Refining a nanobody against a bacterial Hpt domain

The target was an Hpt domain-containing protein from a Myxococcales bacterium, and the sequence used may represent just one domain of it. The binding site was an almost entirely helical surface that mixed charged and hydrophobic side chains. The structures and outcomes described here were computed, not measured, and real binding may differ.

Target sequence: MYRQNPAIMRLRAAYWASLPRKLDSIEVHCLAARSTAESLIQAVREVGQVKGTAGTIGFPDVAEVMSRLEAALIAYSTGERSWTEIEEALATARITVTSPRSKRRS

Starting nanobody: QVQLVETGGGLVQPGGSLRLSCTASGFTIIGRPATWYRQAPGKQRELVAVIASTSNMTNYTDSVRGRFTISRDNTKNMVYLQMNSLKPEDTAVYYCNVHRLSSWGQGTQVTVSS

Predicted starting complex, target first:
């Protein structure tokens, strides 16, 4: 069973522990995205990286909230959505990465 | 009961410095990002600086980068903005915001004039 591989379990645990700091970086770029194009570009890049990695190593809830934040950032950049949607998606992402972990997705 | 109070504004000559303080009461700033905004007469409120929820990661609008420094003291429940090399273009009312709050303080006036 793949859950018995200690190396994969350590990788998942280390990645989970890194998420609050990754979200801090996303946060400062998201909150500045209204004012600088560089911050918007960096926010989209970082969110996409977390979305991809979280989905791959088995955190689908993290991947989902990052997908929603990514969509909000892109829609903001095209004028389709408001700034409020980015703030709401950020708050949801923070809750998700700080919530107690379930051992297994049912 | 939730309140944000900005202090430290004033009249200063170009090239001068000011330190703004934001005192939060009725809630803790721990775990929340904080932002300084400013609004000049006839202009929209614009971001100046942001500091992350749980670390000292920061970002700035381009016009203040290298001159302004945002910081926080979680033990005093305060956010700061150190403003150096002030220019007339920095003249504005400055507001702090601690995110996920719907309230704003009255702001503090900064006037840079010769």
């Amino acid at each position: 069973m793949y859950r018995q591989n200690p190396a994969i379990m350590r990788l998942r645990a280390a990645y989970w522990a890194s998420l609050p700091r990754k979200l801090d970086s996303i946060e400062v770029h998201c909150l500045a995205a209204r004012s600088t194009a560089e911050s918007l570009i960096q926010a989209v890049r970082e969110v996409g990286q977390v979305k991809g990695t979280a989905g791959t190593i088995g955190f689908p809830d993290v991947a989902e909230v990052m997908s929603r934040l990514e969509a909000a950032l892109i829609a903001y950049s095209t004028g389709e959505r408001s700034w409020t949607e980015i703030e709401e998606a950020l708050a949801t992402a923070r809750i998700t990465v700080t919530s107690p972990r379930s051992k297994r997705r049912s | 009961q939730v309140q944000l109070v900005e202090t430290g504004g004033g009249l200063v000559q170009p090239g001068g410095s000011l330190r703004l303080s934001c005192t939060a009461s009725g809630f803790t700033i721990i775990g929340r990002p904080a932002t300084w905004y400013r609004q000049a007469p006839g202009k929209q409120r614009e971001l100046v600086a942001v500091i992350a929820s749980t670390s000292n990661m920061t970002n700035y609008t381009d016009s203040v980068r290298g001159r302004f420094t945002i910081s926080r003291d979680n033990t005093k429940n305060m956010v700061y903005l150190q403003m150096n090399s002030l220019k007339p273009e920095d003249t504005a009312v400055y507001y702090c915001n601690v995110h996920r709050l719907s309230s704003w303080g009255q702001g503090t006036q900064v006037t840079v004039s010769s």

Residues were numbered sequentially along each chain, without an antibody numbering scheme. In the starting model, the nanobody's CDR2 loop lay along the target helix bearing Asp24, Glu27 and Val28. CDR1 and CDR3 both met the target's Leu31, and CDR3 also reached Ala91 on another helix. Each round modified the best design so far and was judged against it.

Round 1 changed serine 55 to aspartate in CDR2, and predicted affinity fell sharply. The serine had formed a hydrogen bond with the target's Asp24, whereas the variant could not be placed on the target reliably. Setting one carboxylate beside another probably turned an attraction into a repulsion.

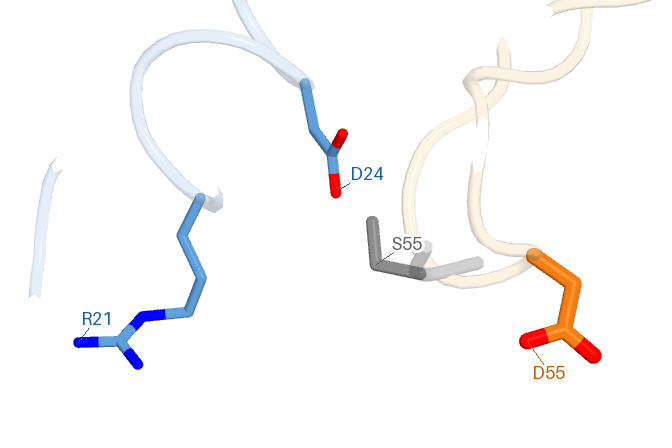
Serine 55 to aspartate near the target's Arg21 and Asp24, with the old side chain in gray, the new one in orange and target residues in blue. These views use one predicted model apiece and draw its polar contacts as dashes; only those that persist from model to model count as bonds in the text.

Round 2 changed serine 55 to threonine, leaving predicted affinity about the same. Threonine retained a hydroxyl and the hydrogen bond to the target's Asp24, and added a second bond from its backbone. That brought no clear advantage, so serine stayed.

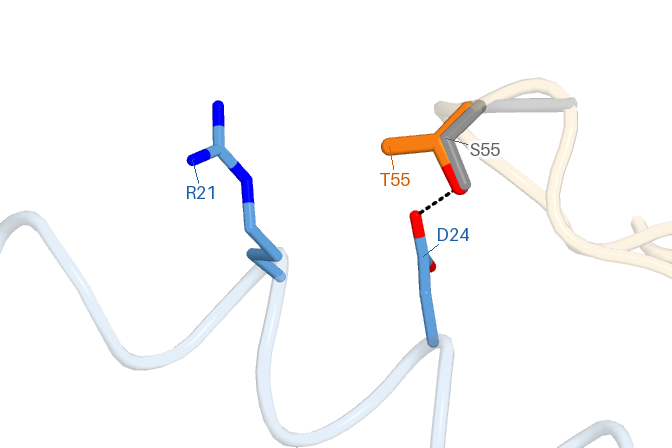
Serine 55 to threonine, with the target's Arg21 and Asp24.

In round 3, serine 53 to threonine, also in CDR2, was computed to be neutral. Both residues bonded to the target's Glu27 through side chain and backbone. Threonine also touched the target's Arg94, and the nanobody's Ser55 gained a backbone bond to Asp24. There was evidently room for a methyl group, but the replacement was not kept.

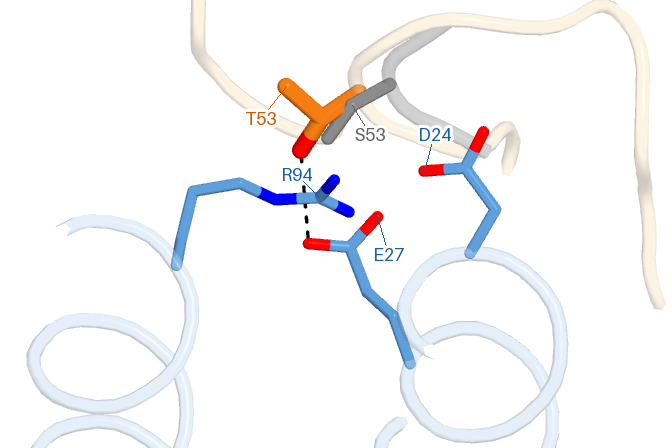
Serine 53 to threonine, with the target's Asp24, Glu27 and Arg94.

Round 4 changed proline 33 to asparagine in CDR1, at a large predicted loss. Proline had rested against the target's Glu27 and Leu31, and with asparagine no dependable complex emerged. A polar amide may have been a poor fit in this partly hydrophobic spot.

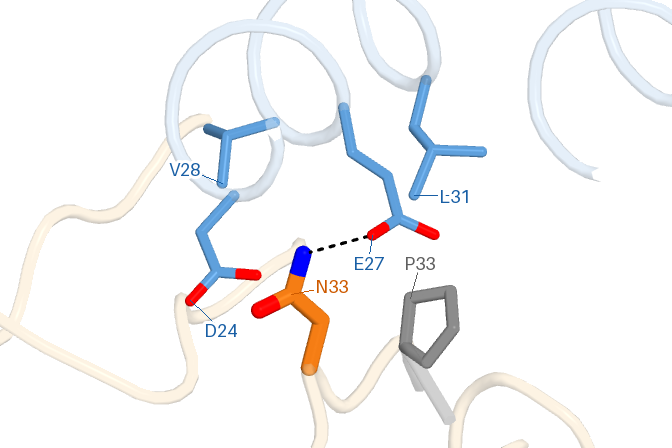
Proline 33 to asparagine, with the target's Glu27, Val28 and Leu31.

Round 5 combined proline 33 to alanine, serine 55 to threonine, asparagine 56 to aspartate and methionine 57 to isoleucine. The variant outperformed the starting design in silico, and all four replacements were carried forward. Ile57 kept methionine's contacts with the target's Arg21, Asp24 and Ser25 and added Val28, a natural partner for a branched hydrocarbon. The nanobody's Thr54 and Thr55 both gained backbone bonds to Asp24. Ala33 kept the contact with Glu27 but lost Leu31, and position 56 had no consistent partner before or after. No single replacement could be credited, although the result showed that position 33 did not require proline.

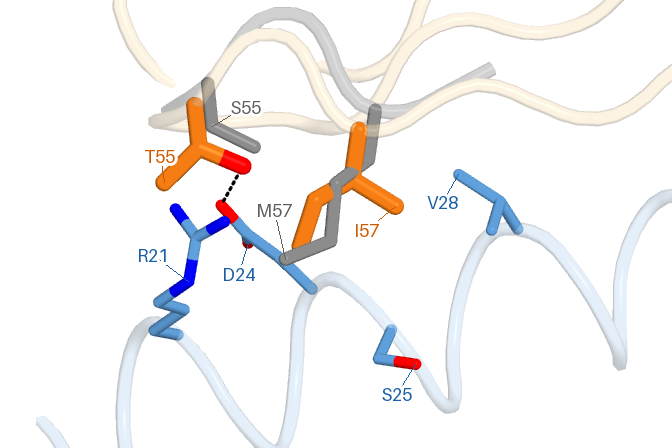
Methionine 57 to isoleucine and serine 55 to threonine, with the target's Arg21, Asp24, Ser25 and Val28.

Round 6 changed serine 53 to aspartate, threonine 54 to glutamate, threonine 55 to tryptophan and threonine 58 to valine. The combination was computed to be highly unfavorable, and its position on the target was uncertain. The first three replacements removed hydroxyls that had bonded to the target's Glu27 and Asp24, and two put negative charge in their place. Thr58 had only grazed the target's Val28. Lost bonds and repulsion were plausible causes, but the individual effects could not be separated.

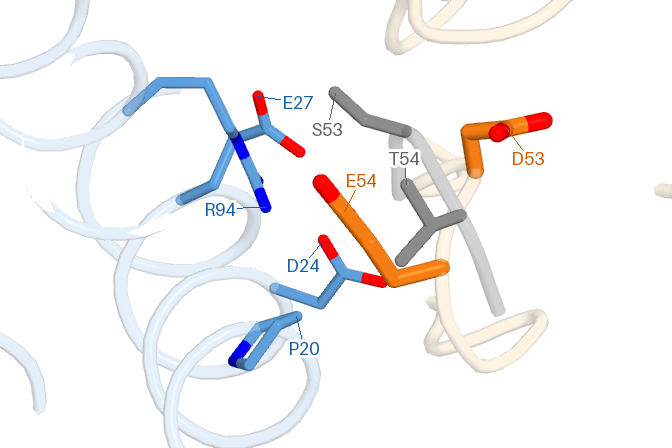
Serine 53 to aspartate and threonine 54 to glutamate, overlaid on the earlier design's pose beside the target's Asp24, Glu27 and Arg94.

Round 7 changed isoleucine 51 to alanine, threonine 54 to tyrosine, asparagine 59 to glycine and arginine 100 to aspartate. This variant was predicted to bind much more weakly. Tyr54 lay against the target's Asp24 and Arg94 and kept the backbone bond to Asp24, but the side-chain bond was gone. Gly59 lost the bond to the target's Ser39 and most of the contact with Val28, while positions 51 and 100 lost faint contacts with Val28 and Ala91. The target's Arg21 gained a salt bridge with the nanobody's Asp56 and a contact with Thr55, but these apparently could not offset the combined losses.

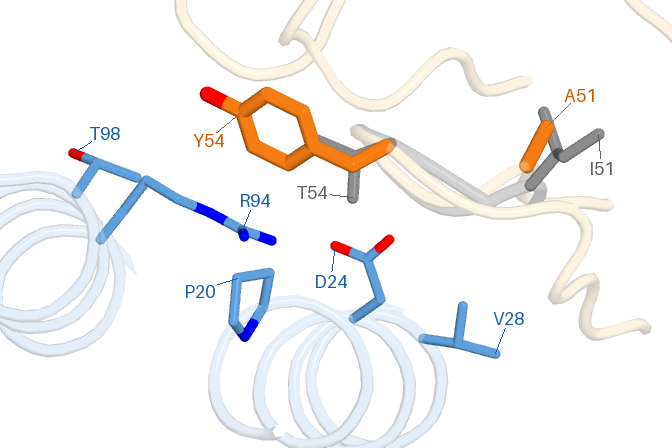
Threonine 54 to tyrosine and isoleucine 51 to alanine, with the target's Asp24, Val28 and Arg94.

In round 8, serine 53 to tyrosine lowered predicted affinity steeply. Serine's two bonds to the target's Glu27 gave way to a model with no trustworthy binding position. Tyrosine also has a hydroxyl, but holds it at the far end of a ring, probably too distant to do the same job.

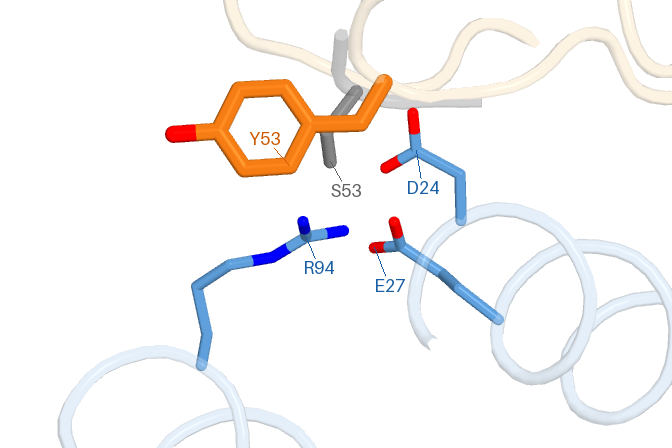
Serine 53 to tyrosine, with the target's Asp24, Glu27 and Arg94.

Round 9 changed serine 53 to lysine, and the variant badly underperformed in silico. Again no reliable complex was found. A positive charge might have seemed a good match for the target's Glu27, but lysine is long and flexible, and the target's positive Arg94 was also nearby. The position appeared to need a short hydrogen bond donor.

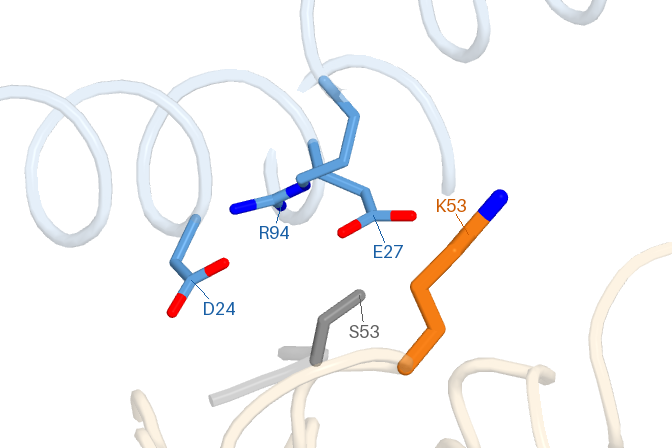
Serine 53 to lysine, with the target's Asp24, Glu27 and Arg94.

Round 10 changed alanine 34 to leucine in CDR1. Predicted affinity rose, and the replacement was kept. Neither residue made lasting contact with the target, though the nanobody's His99 now reached the target's Glu87. Leucine may have steadied the loops from within the nanobody, but the contacts alone did not explain the gain.

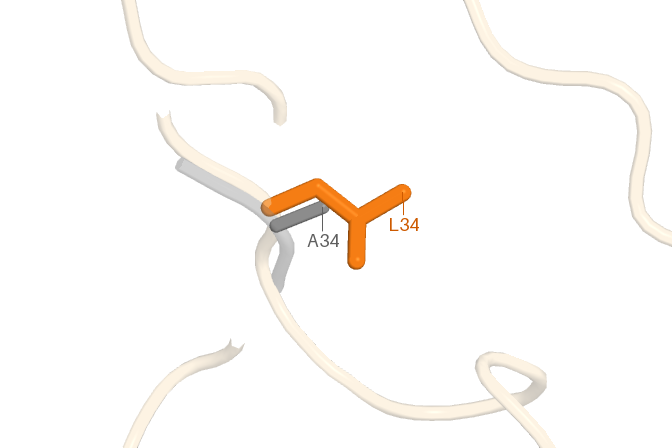
Alanine 34 to leucine, with no target residue close enough to be shown.

In round 11, histidine 99 to phenylalanine in CDR3 gave a predicted gain and joined the best design so far. Histidine had touched the target's Leu31 and Glu87. Phenylalanine kept both contacts and extended to Leu90 and Ala91. Its larger, nonpolar ring probably suited this mostly hydrophobic patch spanning two helices better than a polar imidazole did.

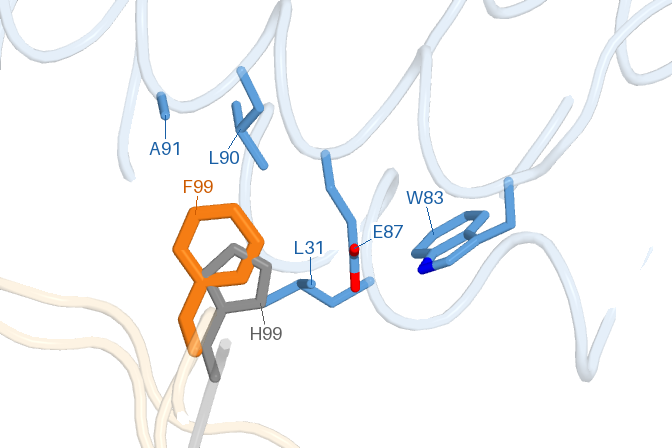
Histidine 99 to phenylalanine, with the target's Leu31, Glu87, Leu90 and Ala91.

Round 12 changed valine 50 to phenylalanine in CDR2, which was computed to be strongly unfavorable. Valine had nestled against the target's Val28 and Leu31, whereas the variant had no well-defined docking position. The ring matched this surface chemically, but was probably too large for a space that valine already filled.

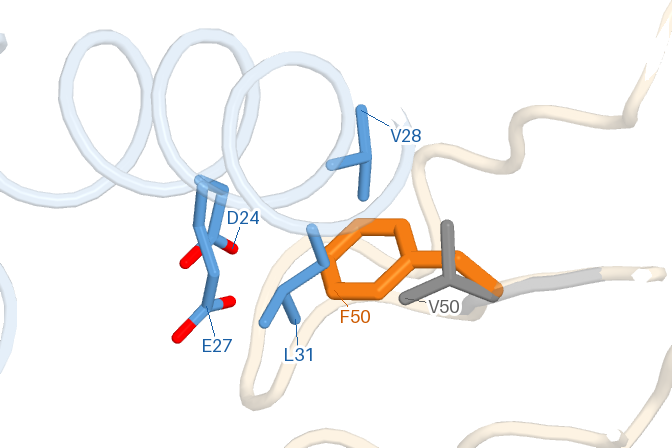
Valine 50 to phenylalanine, overlaid on the earlier design's pose beside the target's Glu27, Val28 and Leu31.

Round 13 changed asparagine 59 to leucine in CDR2, with little effect on predicted affinity. Asparagine had bonded to the target's Ser39 and the backbone of Val28 while touching Val28 and Ala32. Leucine gave up both bonds, kept the other contacts and added the target's His29. Hydrophobic contact seemed able to stand in for the bonds, but asparagine was retained.

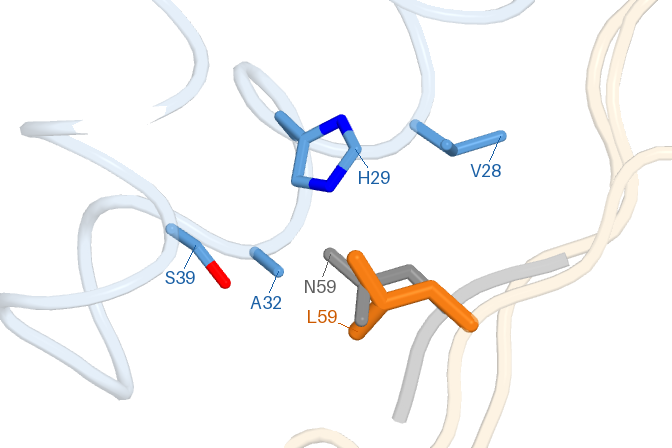
Asparagine 59 to leucine, with the target's Val28, His29, Ala32 and Ser39.

Round 14 combined glycine 31 to asparagine, threonine 55 to asparagine, isoleucine 57 to lysine and arginine 100 to leucine. A large predicted loss followed, and the complex could not be modelled with confidence. Thr55 had bonded to the target's Asp24, Ile57 had covered the stretch from Arg21 to Val28, and Arg100 had touched Ala91. The nanobody's Gly31 had no regular partner. Lysine near the target's Arg21 and Val28 was one possible cause, but any of the four replacements could have contributed.

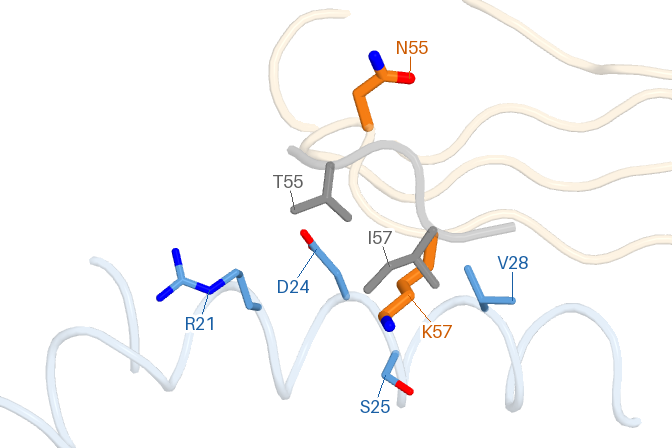
Isoleucine 57 to lysine and threonine 55 to asparagine, with the target's Arg21, Asp24, Ser25 and Val28.

Round 15 tried serine 53 to tyrosine in the design that now carried Leu34 and Phe99, and predicted affinity dropped markedly. This time the contacts could be examined. Tyrosine kept the backbone bond to the target's Glu27 and leaned against Arg94, but lost the side-chain bond. This supported the inference that the hydroxyl had to sit close to the backbone.

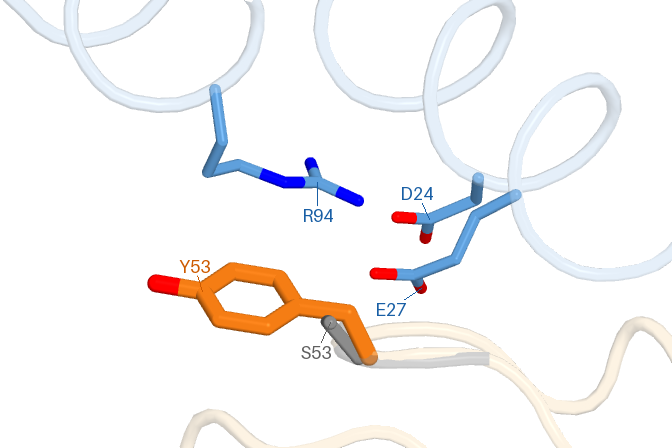
Serine 53 to tyrosine in the updated design, with the target's Asp24, Glu27 and Arg94.

Round 16 changed isoleucine 57 to leucine, threonine 58 to serine, asparagine 59 to arginine and phenylalanine 99 to leucine. The variant underperformed in silico by a wide margin. Leu57 kept the target's Ser25 and Val28 but lost Arg21 and Asp24, and Ser58 no longer brushed Val28. Arg59 touched Val28 and His29 but lost Ala32 and both hydrogen bonds. Leu99 exchanged Leu31 and Ala91 for Glu27, and the nanobody's Thr55 fitted less closely against Asp24. Although three replacements were conservative, the set seemed to loosen the interface in several places at once.

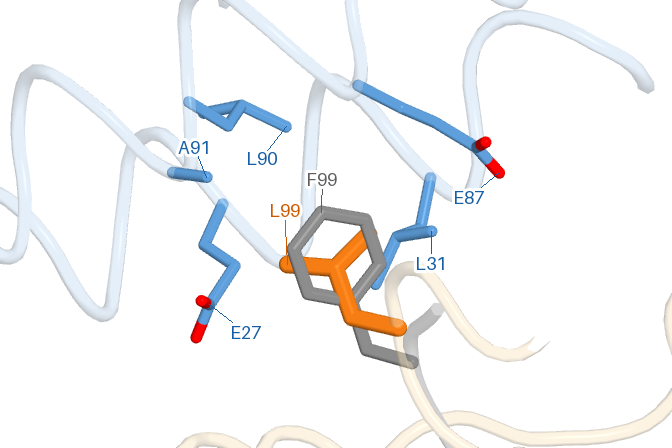
Phenylalanine 99 to leucine, with the target's Glu27, Leu31, Glu87, Leu90 and Ala91.

In round 17, asparagine 59 to tyrosine left predicted affinity essentially unchanged and was not adopted. Tyrosine lost both hydrogen bonds but still lay against the target's Val28 and Ala32, and the nanobody's Thr55 gained a contact with Arg21. As with leucine, covering this surface appeared to be enough.

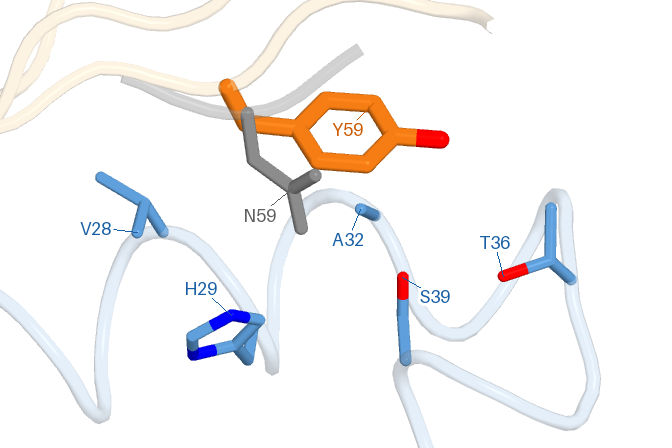
Asparagine 59 to tyrosine, with the target's Val28, His29, Ala32 and Ser39.

The best design overall came from round 11 and carried Ala33, Leu34, Thr55, Asp56, Ile57 and Phe99. It was predicted to bind far more tightly than the starting nanobody, with a confidently modelled interface.

Final nanobody: QVQLVETGGGLVQPGGSLRLSCTASGFTIIGRALTWYRQAPGKQRELVAVIASTTDITNYTDSVRGRFTISRDNTKNMVYLQMNSLKPEDTAVYYCNVFRLSSWGQGTQVTVSS

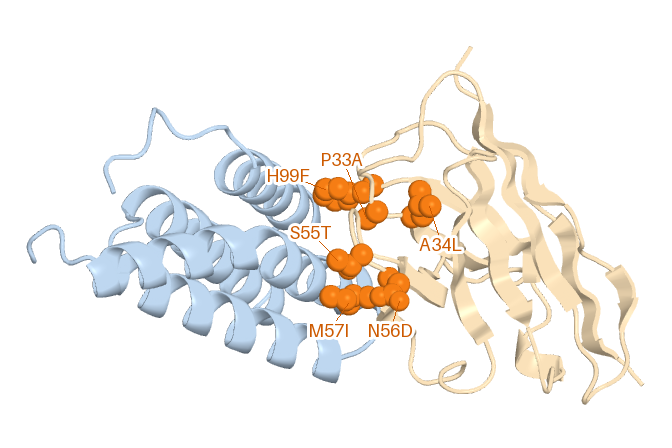
The whole final complex, with the target in pale blue, the nanobody in pale orange and side chains that differ from the start as orange spheres.

For this target, the predictions favored short hydroxyl side chains at nanobody positions 53 to 55, where side chains and backbone together bonded to the target's Asp24 and Glu27. Serine and threonine both served at 53 and 55. Aspartate at 55 and tyrosine or lysine at 53 were strongly disfavored, as were the combinations that replaced Thr54.

Around that polar anchor, the predictions favored nonpolar side chains of the appropriate size: valine rather than phenylalanine at nanobody position 50, against the target's Val28 and Leu31, and phenylalanine at 99, against Leu31, Leu90 and Ala91. Leucine at 34 helped without touching the target, while isoleucine at 57 was supported only as part of a group. Position 33 accepted proline, or alanine within that same group, but not asparagine. Position 59 was more forgiving, accepting asparagine, leucine or tyrosine, all of which covered the target's Val28 and Ala32. The main things to avoid were negative charge facing the target's two carboxylates and extra bulk where a small residue already fitted.